Engineer: The target is a homing endonuclease LAGLIDADG domain-containing protein from Bacteria candidate phyla.

Target sequence: MLSDNQSDADNQQERPSIENIPEDTGWYLSGFTDGEGSFNVSTINRNKDFKTGWKIALSFNISQRDTTVLNLFQKTLQCGTFRKRKDGVTYYEVRRIDDLQNTVIPFFERFILKSVSKRKQFEIFREILQIVAQKEHLTTNGLKKIFLLRQTIVVGRKRKYTLEQILSRSHIRNPQRLHA

Starting minibinder: QESAAYKNALENMEMFVELFQEAIARGNEEAFLEFADQFRDQEKGVEDPALREKARRVLPRAAREMARRLNQ

In silico complex, binder last:
């Protein structure tokens, strides 16, 4: 059941025409995204709940304490939601595939990100979004493509274990024997 | 008969073996470790005992191959 597609979807069917966004606003928001924005791809294992056992979650988001620019994003893009943290930081997030595909992607195709690293992040995000929008992620081949693409987005993620830790923990496999 | 969870676990295990092989072939330890984190998440959800035992062997074997590859 997609709650995102309930009756409130009629209020969100009126997408902004990207061509009608004032250029000064569009370039301002693109520049803000270069510094503060994130294009996230999350993979969540739920063996029982999805056809492939994995959920792929996509998000365009920005966090700030001062919500002035976040409100401008929502006003300009006519989509997205706010999430407030306990420490006073607010996130503006766009997670609906329809909004990402038909508003967020075209916005950044017109108002191009200038940071090399942010543009690469956006391009990988766009490619993964295409796979998800075409429902190719419901196949193992599509999932594999997503995992390969996603690992090239290197943004501050810490590994749970080093290679040495994997080899040396209670998983030290003495190759001489295995117990049944 | 066969549960969706069992089929998913088997197909995902095979997919991760391929992902590990690609990282090993390229000597890409960073990709290997990212896939390892995700594989461990999938491994936790495996309910079938025989499949769980098979899954337990995947990462240690791949890690030894990665270590040998990095020694080249």
């Amino acid at each position: 059941m997609l709650s995102d597609n309930q009756s409130d979807a009629d209020n969100q069917q009126e997408r902004p025409s990207i061509e009608n966004i004032p250029e000064d606003t569009g370039w301002y928001l693109s520049g803000f995204t270069d510094g503060e924005g994130s294009f996230n791809v999350s993979t969540i294992n739920r063996n029982k709940d999805f056809k492939t056992g994995w959920k792929i979650a996509l998000s365009f988001n920005i966090s700030q304490r001062d919500t002035t620019v976040l409100n401008l994003f929502q006003k300009t893009l006519q989509c997205g939601t706010f999430r407030k943290r306990k420490d006073g930081v607010t996130y503006y997030e766009v997670r609906r595939i329809d909004d990402l595909q038909n508003t967020v992607i075209p916005f950044f195709e017109r108002f191009i990100l200038k940071s090399v690293s942010k543009r690469k992040q956006f391009e990988i995000f766009r490619e993964i979004l295409q796979i998800v929008a075409q429902k190719e992620h419901l196949t193992t081949n599509g999932l594999k493509k997503i995992f390969l693409l996603r690992q090239t987005i290197v943004v501050g993620r810490k590994r749970k274990y080093t290679l040495e830790q994997i080899l040396s923990r209670s998983h030290i496999r003495n190759p001489q024997r295995l117990h049944a | 008969q066969e549960s969706a969870a069992y089929k998913n676990a088997l197909e995902n295990m095979e997919m991760f073996v391929e992902l590990f092989q690609e990282a090993i072939a390229r000597g890409n330890e960073e990709a290997f470790l990212e896939f390892a984190d995700q594989f461990r998440d999938q491994e936790k959800g495996v309910e079938d005992p025989a499949l769980r035992e098979k899954a337990r062997r995947v990462l240690p074997r791949a890690a030894r191959e990665m270590a040998r590859r990095l020694n080249q």

Analyst: All structures and binding effects here are computed predictions, not experimental measurements.

Engineer: Binder L33, in helix 2, packs against target R159 and L163. What does L33A do to the interaction?

Analyst: It is predicted to loosen it. Alanine keeps R159 but no longer reaches L163, probably giving up useful hydrophobic packing. The starting design remains the reference.

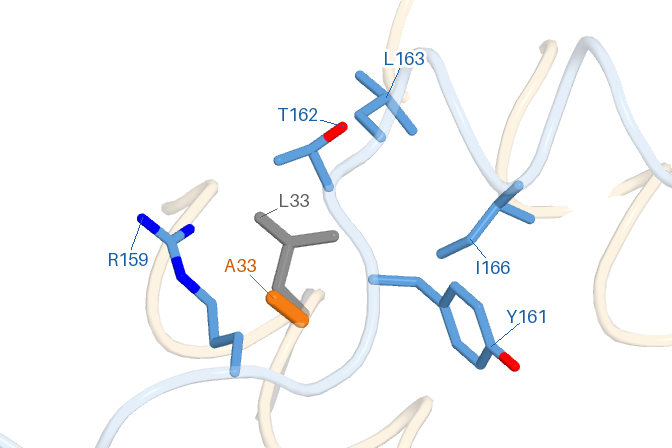
L33A near target R159 and L163, with the old side chain gray, the new one orange and target residues blue. Only one of the repeated predictions is pictured each time, with dashes for its possible hydrogen bonds; only those that persist from model to model count as bonds in the text.

Engineer: Also in helix 2, E30 hydrogen-bonds through its backbone to target R159, and F35 packs on target F147, L148 and Q151. Should E30D with F35Y be avoided?

Analyst: No, the pair boosts predicted binding and becomes the reference. D30 keeps the backbone bond and adds a salt bridge to R159, while Y35 retains F147 and Q151 but loses L148. The new charge pairing may help, though neither substitution can be credited separately.

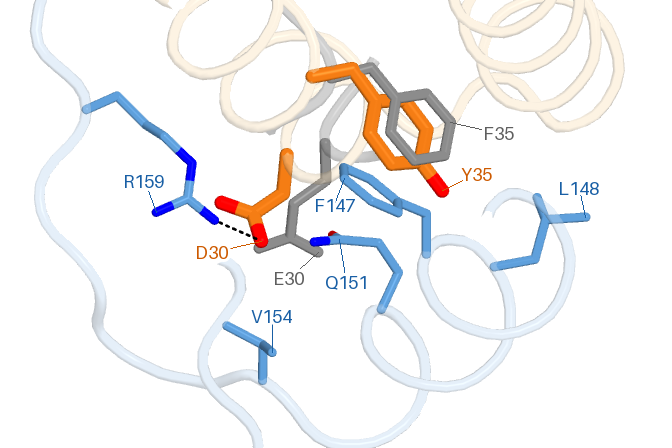
E30D and F35Y with target F147, L148, Q151 and R159.

Engineer: Binder E22, in helix 1, rests against target L148. Would E22V outcompete the reference?

Analyst: Plausibly not; they look evenly matched in the predictions, so E22 stays. Valine touches the same leucine, suggesting this contact doesn't need a charge.

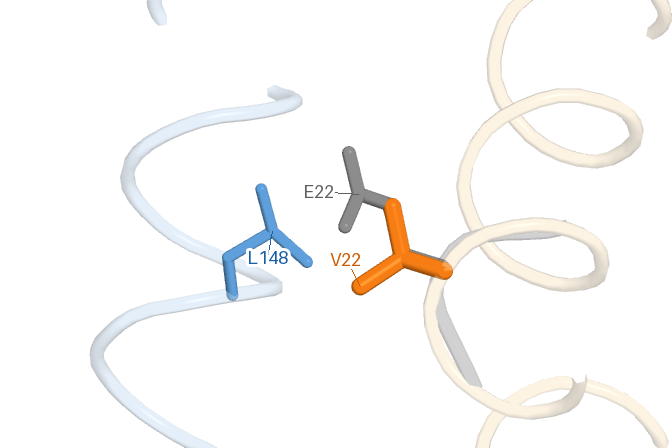
E22V beside target L148.

Engineer: In helix 3, M66 contacts target L163. How does M66F affect the interaction?

Analyst: Nothing notable; the modelled interaction holds, and the reference is unchanged. Phenylalanine also meets L163, so either hydrophobic side chain seems to serve.

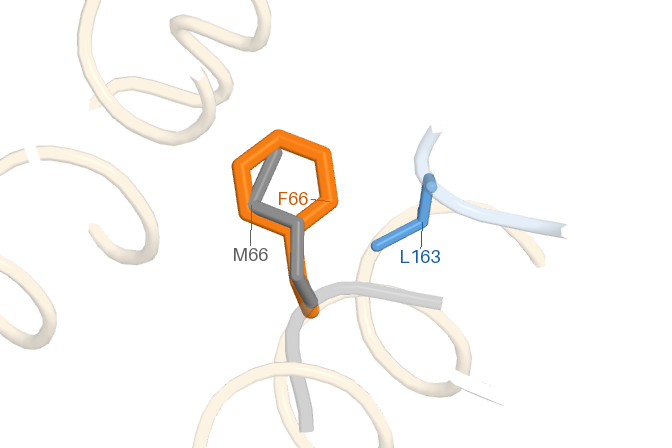
M66F beside target L163.

Engineer: A63, in the same helix, sits against target I166 and L167. Is A63I one to avoid?

Analyst: Yes, predicted binding drops sharply. Isoleucine keeps both contacts and adds target I172, but binder F16 and D41 lose contacts elsewhere. The branched side chain may be too bulky to let the binder settle.

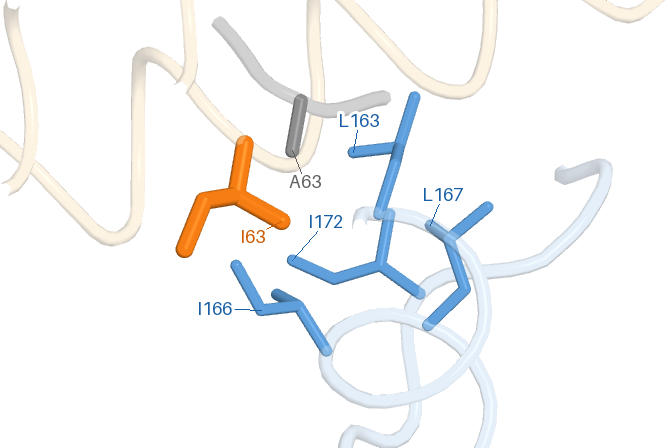
A63I among target I166, L167 and I172.

Engineer: In the reference, helix 1 residue N8 packs on target F50. Would N8R compete better for the target?

Analyst: Plausibly it would: predicted binding improves, and this mutant becomes the reference. Arginine hydrogen-bonds to the backbone of target F50 and K51 and lies against K51 and T52. Its length and hydrogen-bond donors probably suit that loop's carbonyls. The gain comes despite D30 losing its salt bridge.

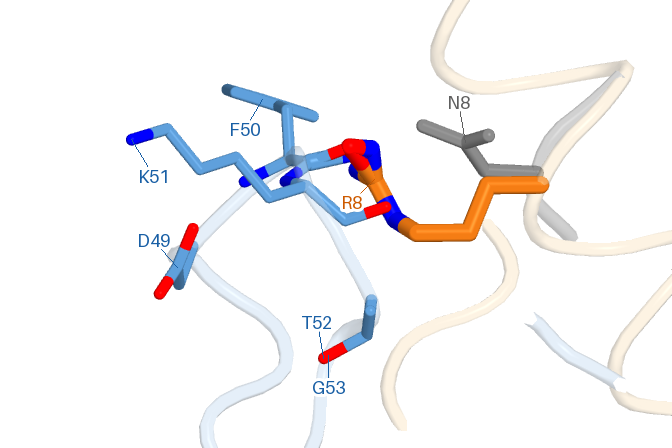
N8R along target F50, K51 and T52.

Engineer: E34, in helix 2, forms salt bridges with target R150, R157 and R159, plus a hydrogen bond to Q151. What does E34F do?

Analyst: It greatly loosens the predicted interaction. Phenylalanine packs on target F147 and R157, but all those polar bonds disappear. The arginine cluster likely needs a negative partner.

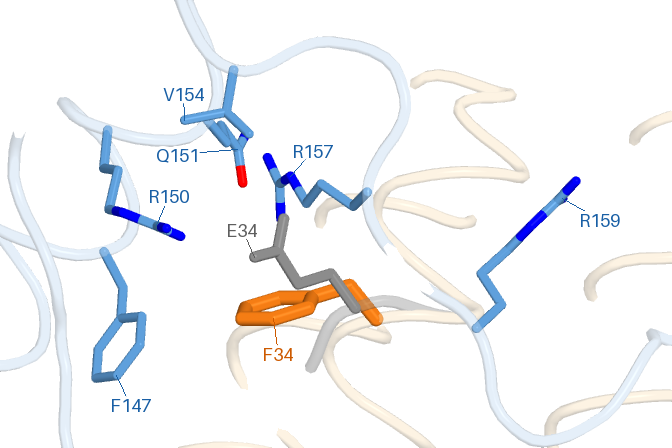
E34F with target F147, R150, R157 and R159.

Engineer: Binder L33 now touches target R159, T162 and L163, while A63 touches I166 and L167. Should L33E with A63M be avoided?

Analyst: Yes, computed binding falls steeply. E33 hydrogen-bonds to the backbone of L163 but loses R159, and M63 loses L167. Charge beside a leucine and bulk in a snug spot could both hurt, but this mutant can't separate them.

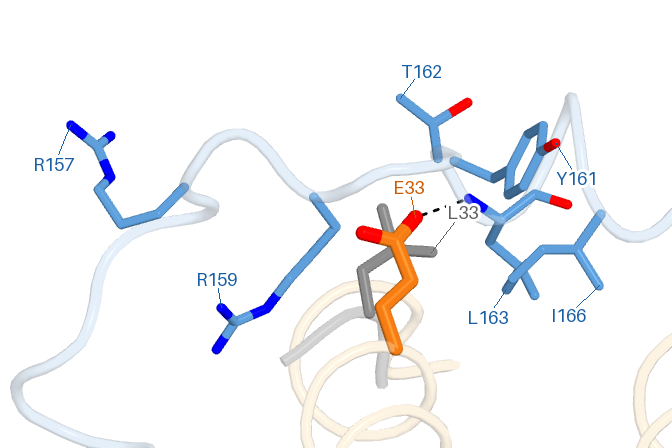
L33E with target R159, T162 and L163.

Engineer: G45, in helix 2, only grazes target N47. Would G45S beat the reference?

Analyst: No, it is predicted to lose. Serine packs on N47, but binder D41 loses its backbone hydrogen bond to that residue and its packing on target N45. Even a small side chain may disturb the fit here.

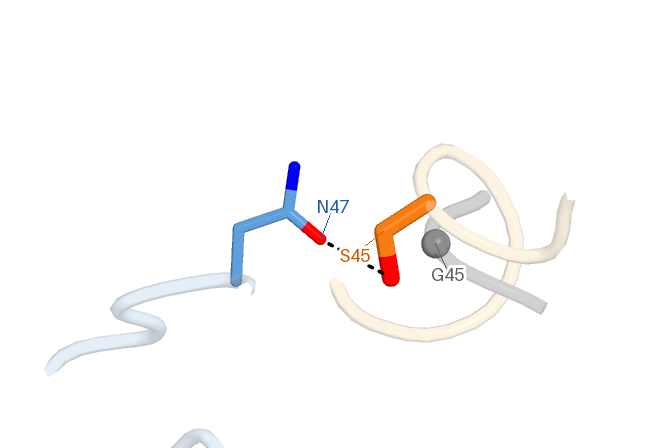
G45S beside target N47.

Engineer: Helix 2 residue R40 lies against target Y161, near the like charge of target R169. What happens if R40I accompanies G45S, at that glycine bordering N47?

Analyst: The modelled interaction loosens. I40 keeps Y161 and removes the charge pairing with R169, while S45 again contacts N47 and D41 again loses its backbone bond. Isoleucine doesn't rescue the serine mutant, and its own effect is unclear.

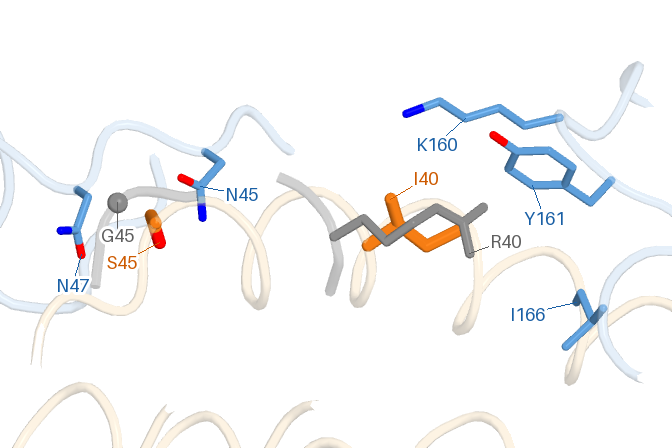
R40I and G45S with target N47 and Y161.

Engineer: Q42, in helix 2, hydrogen-bonds to target W54. Should Q42L be avoided?

Analyst: Yes, predicted binding drops. Leucine cannot make that bond and hardly reaches target N45 or W54, so it apparently offers little packing in exchange.

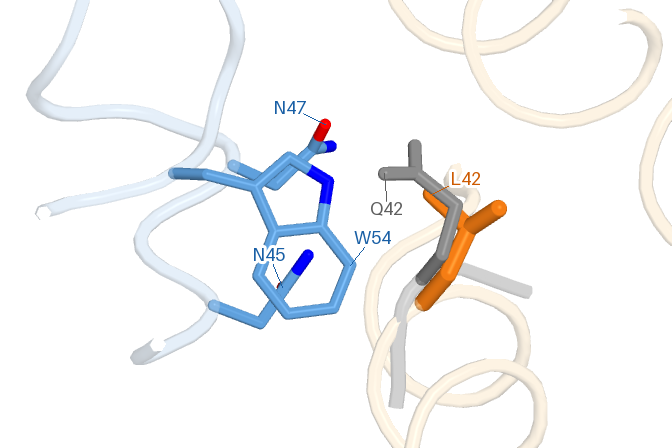
Q42L near target N45 and W54.

Engineer: Back to binder R40, against target Y161 and close to R169. Would R40Q alone outcompete the reference?

Analyst: No, the predictions have it losing. Glutamine keeps Y161 and removes the apparent repulsion, so the local contacts don't explain this. Binder E34 does lose its hydrogen bond to target Q151, which might contribute.

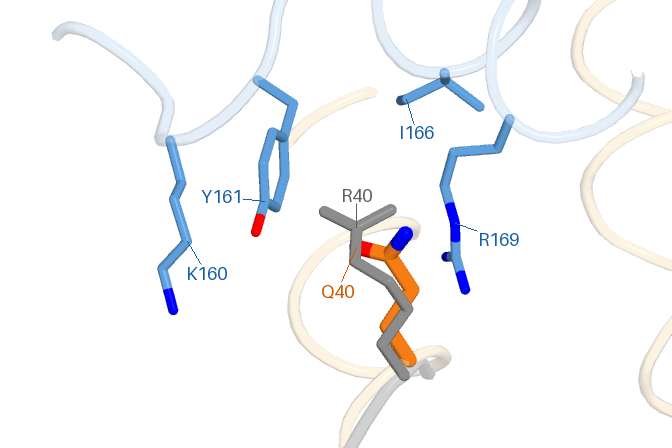
R40Q with target Y161 and R169.

Engineer: What does A63M do by itself, replacing the alanine against target I166 and L167?

Analyst: It loosens the predicted interaction. Methionine trades L167 for I172, and binder E34 loses its salt bridge to target R159. As with isoleucine, extra bulk may shift the binder. The drop is smaller than with L33E included, suggesting that glutamate carried its own cost.

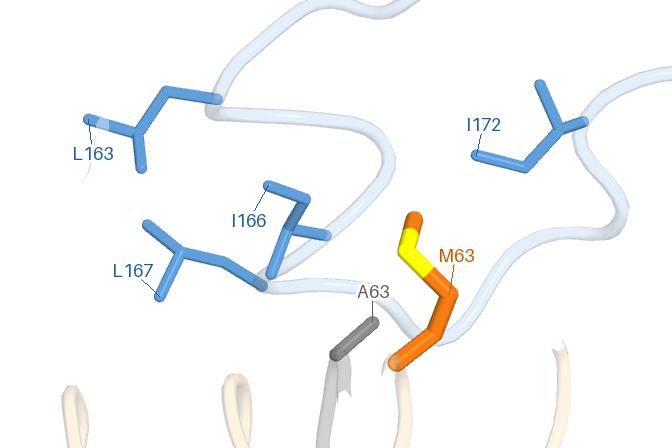
A63M among target I166, L167 and I172.

Engineer: At that same contact with target I166 and L167, should A63P be avoided?

Analyst: Yes, predicted binding drops heavily. Proline keeps only L167, and binder E11 and N12 lose hydrogen bonds to target T140 and T52. Lacking a backbone amide hydrogen, proline probably distorts helix 3.

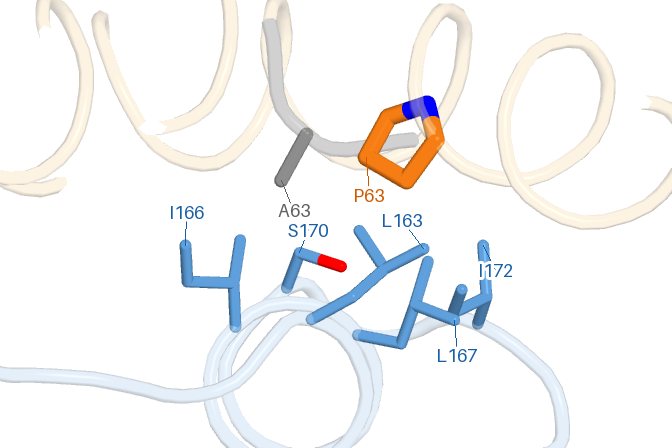
A63P with target I166 and L167.

Engineer: N12, in helix 1, hydrogen-bonds to the backbone of target T52. Q38, in helix 2, bonds to target T43 and packs on W54 and F147. Would N12H with Q38H win against the reference?

Analyst: No, it is expected to lose. H12 bonds to the backbone of target F50 instead, while H38 keeps its packing but loses the T43 bond. The rings may fit less well than the amides, though either substitution could be responsible.

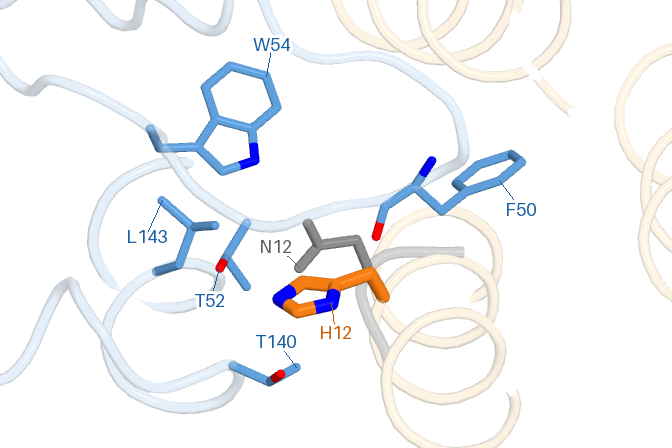
N12H near target F50 and T52.

Engineer: Binder R8 bonds to the backbone of target F50 and K51 and packs on K51 and T52. What does R8F do?

Analyst: It loosens the computed interaction substantially. Phenylalanine preserves the packing but loses both hydrogen bonds, suggesting that arginine's benefit comes from its polar tip more than its size.

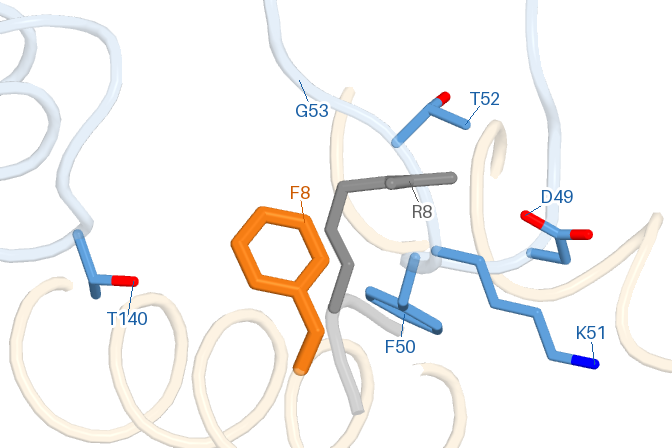
R8F along target F50, K51 and T52.

Engineer: Should E34Y be avoided, where the binder's glutamate pairs with target R150, R157 and R159 and bonds to Q151?

Analyst: Yes, predicted binding falls a long way. Tyrosine hydrogen-bonds to R150 and packs on target F147, Q151, V154 and R159. As with phenylalanine, a neutral ring seems unable to replace the salt bridges.

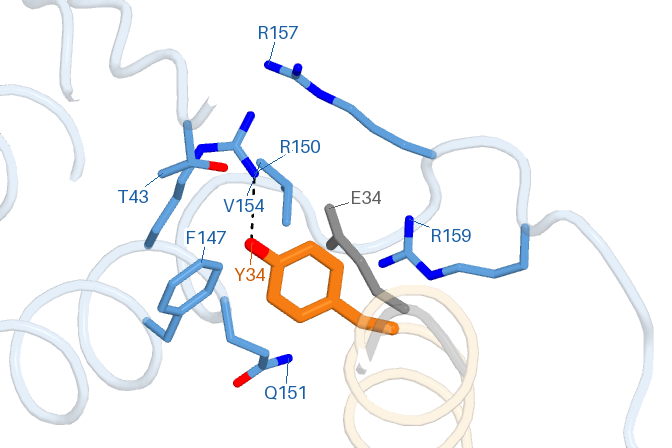
E34Y with target R150, Q151, R157 and R159.

Engineer: Which design is best overall?

Analyst: The one carrying N8R, E30D and F35Y. It is predicted to bind far better than the start, with a confidently modelled interface.

Final sequence: QESAAYKRALENMEMFVELFQEAIARGNEDAFLEYADQFRDQEKGVEDPALREKARRVLPRAAREMARRLNQ

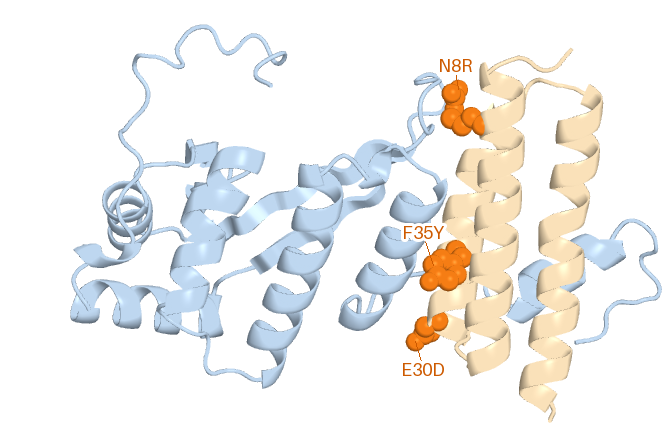
The final complex, with the target pale blue, the binder pale orange and side chains differing from the start as orange spheres.

Engineer: What does this target want from a binder?

Analyst: The predictions favor well-placed polar groups around hydrophobic packing: a negative charge at binder position 34 for the target's arginine cluster, arginine at 8 for the F50 and K51 backbone, and glutamine at 42 for W54. They also favor leucine at 33 against target L163, alanine at 63, glycine at 45 and arginine at 40. D30 with Y35, and N12 with Q38, are supported only as pairs.

Binder M15, F16 and L19 cover the patch around target F147, though they are never varied. Positions 22 and 66 tolerate valine and phenylalanine respectively, without predicted gain. The predictions disfavor aromatic rings at 8 or 34, shortening or charging 33, and bulk or proline at 63.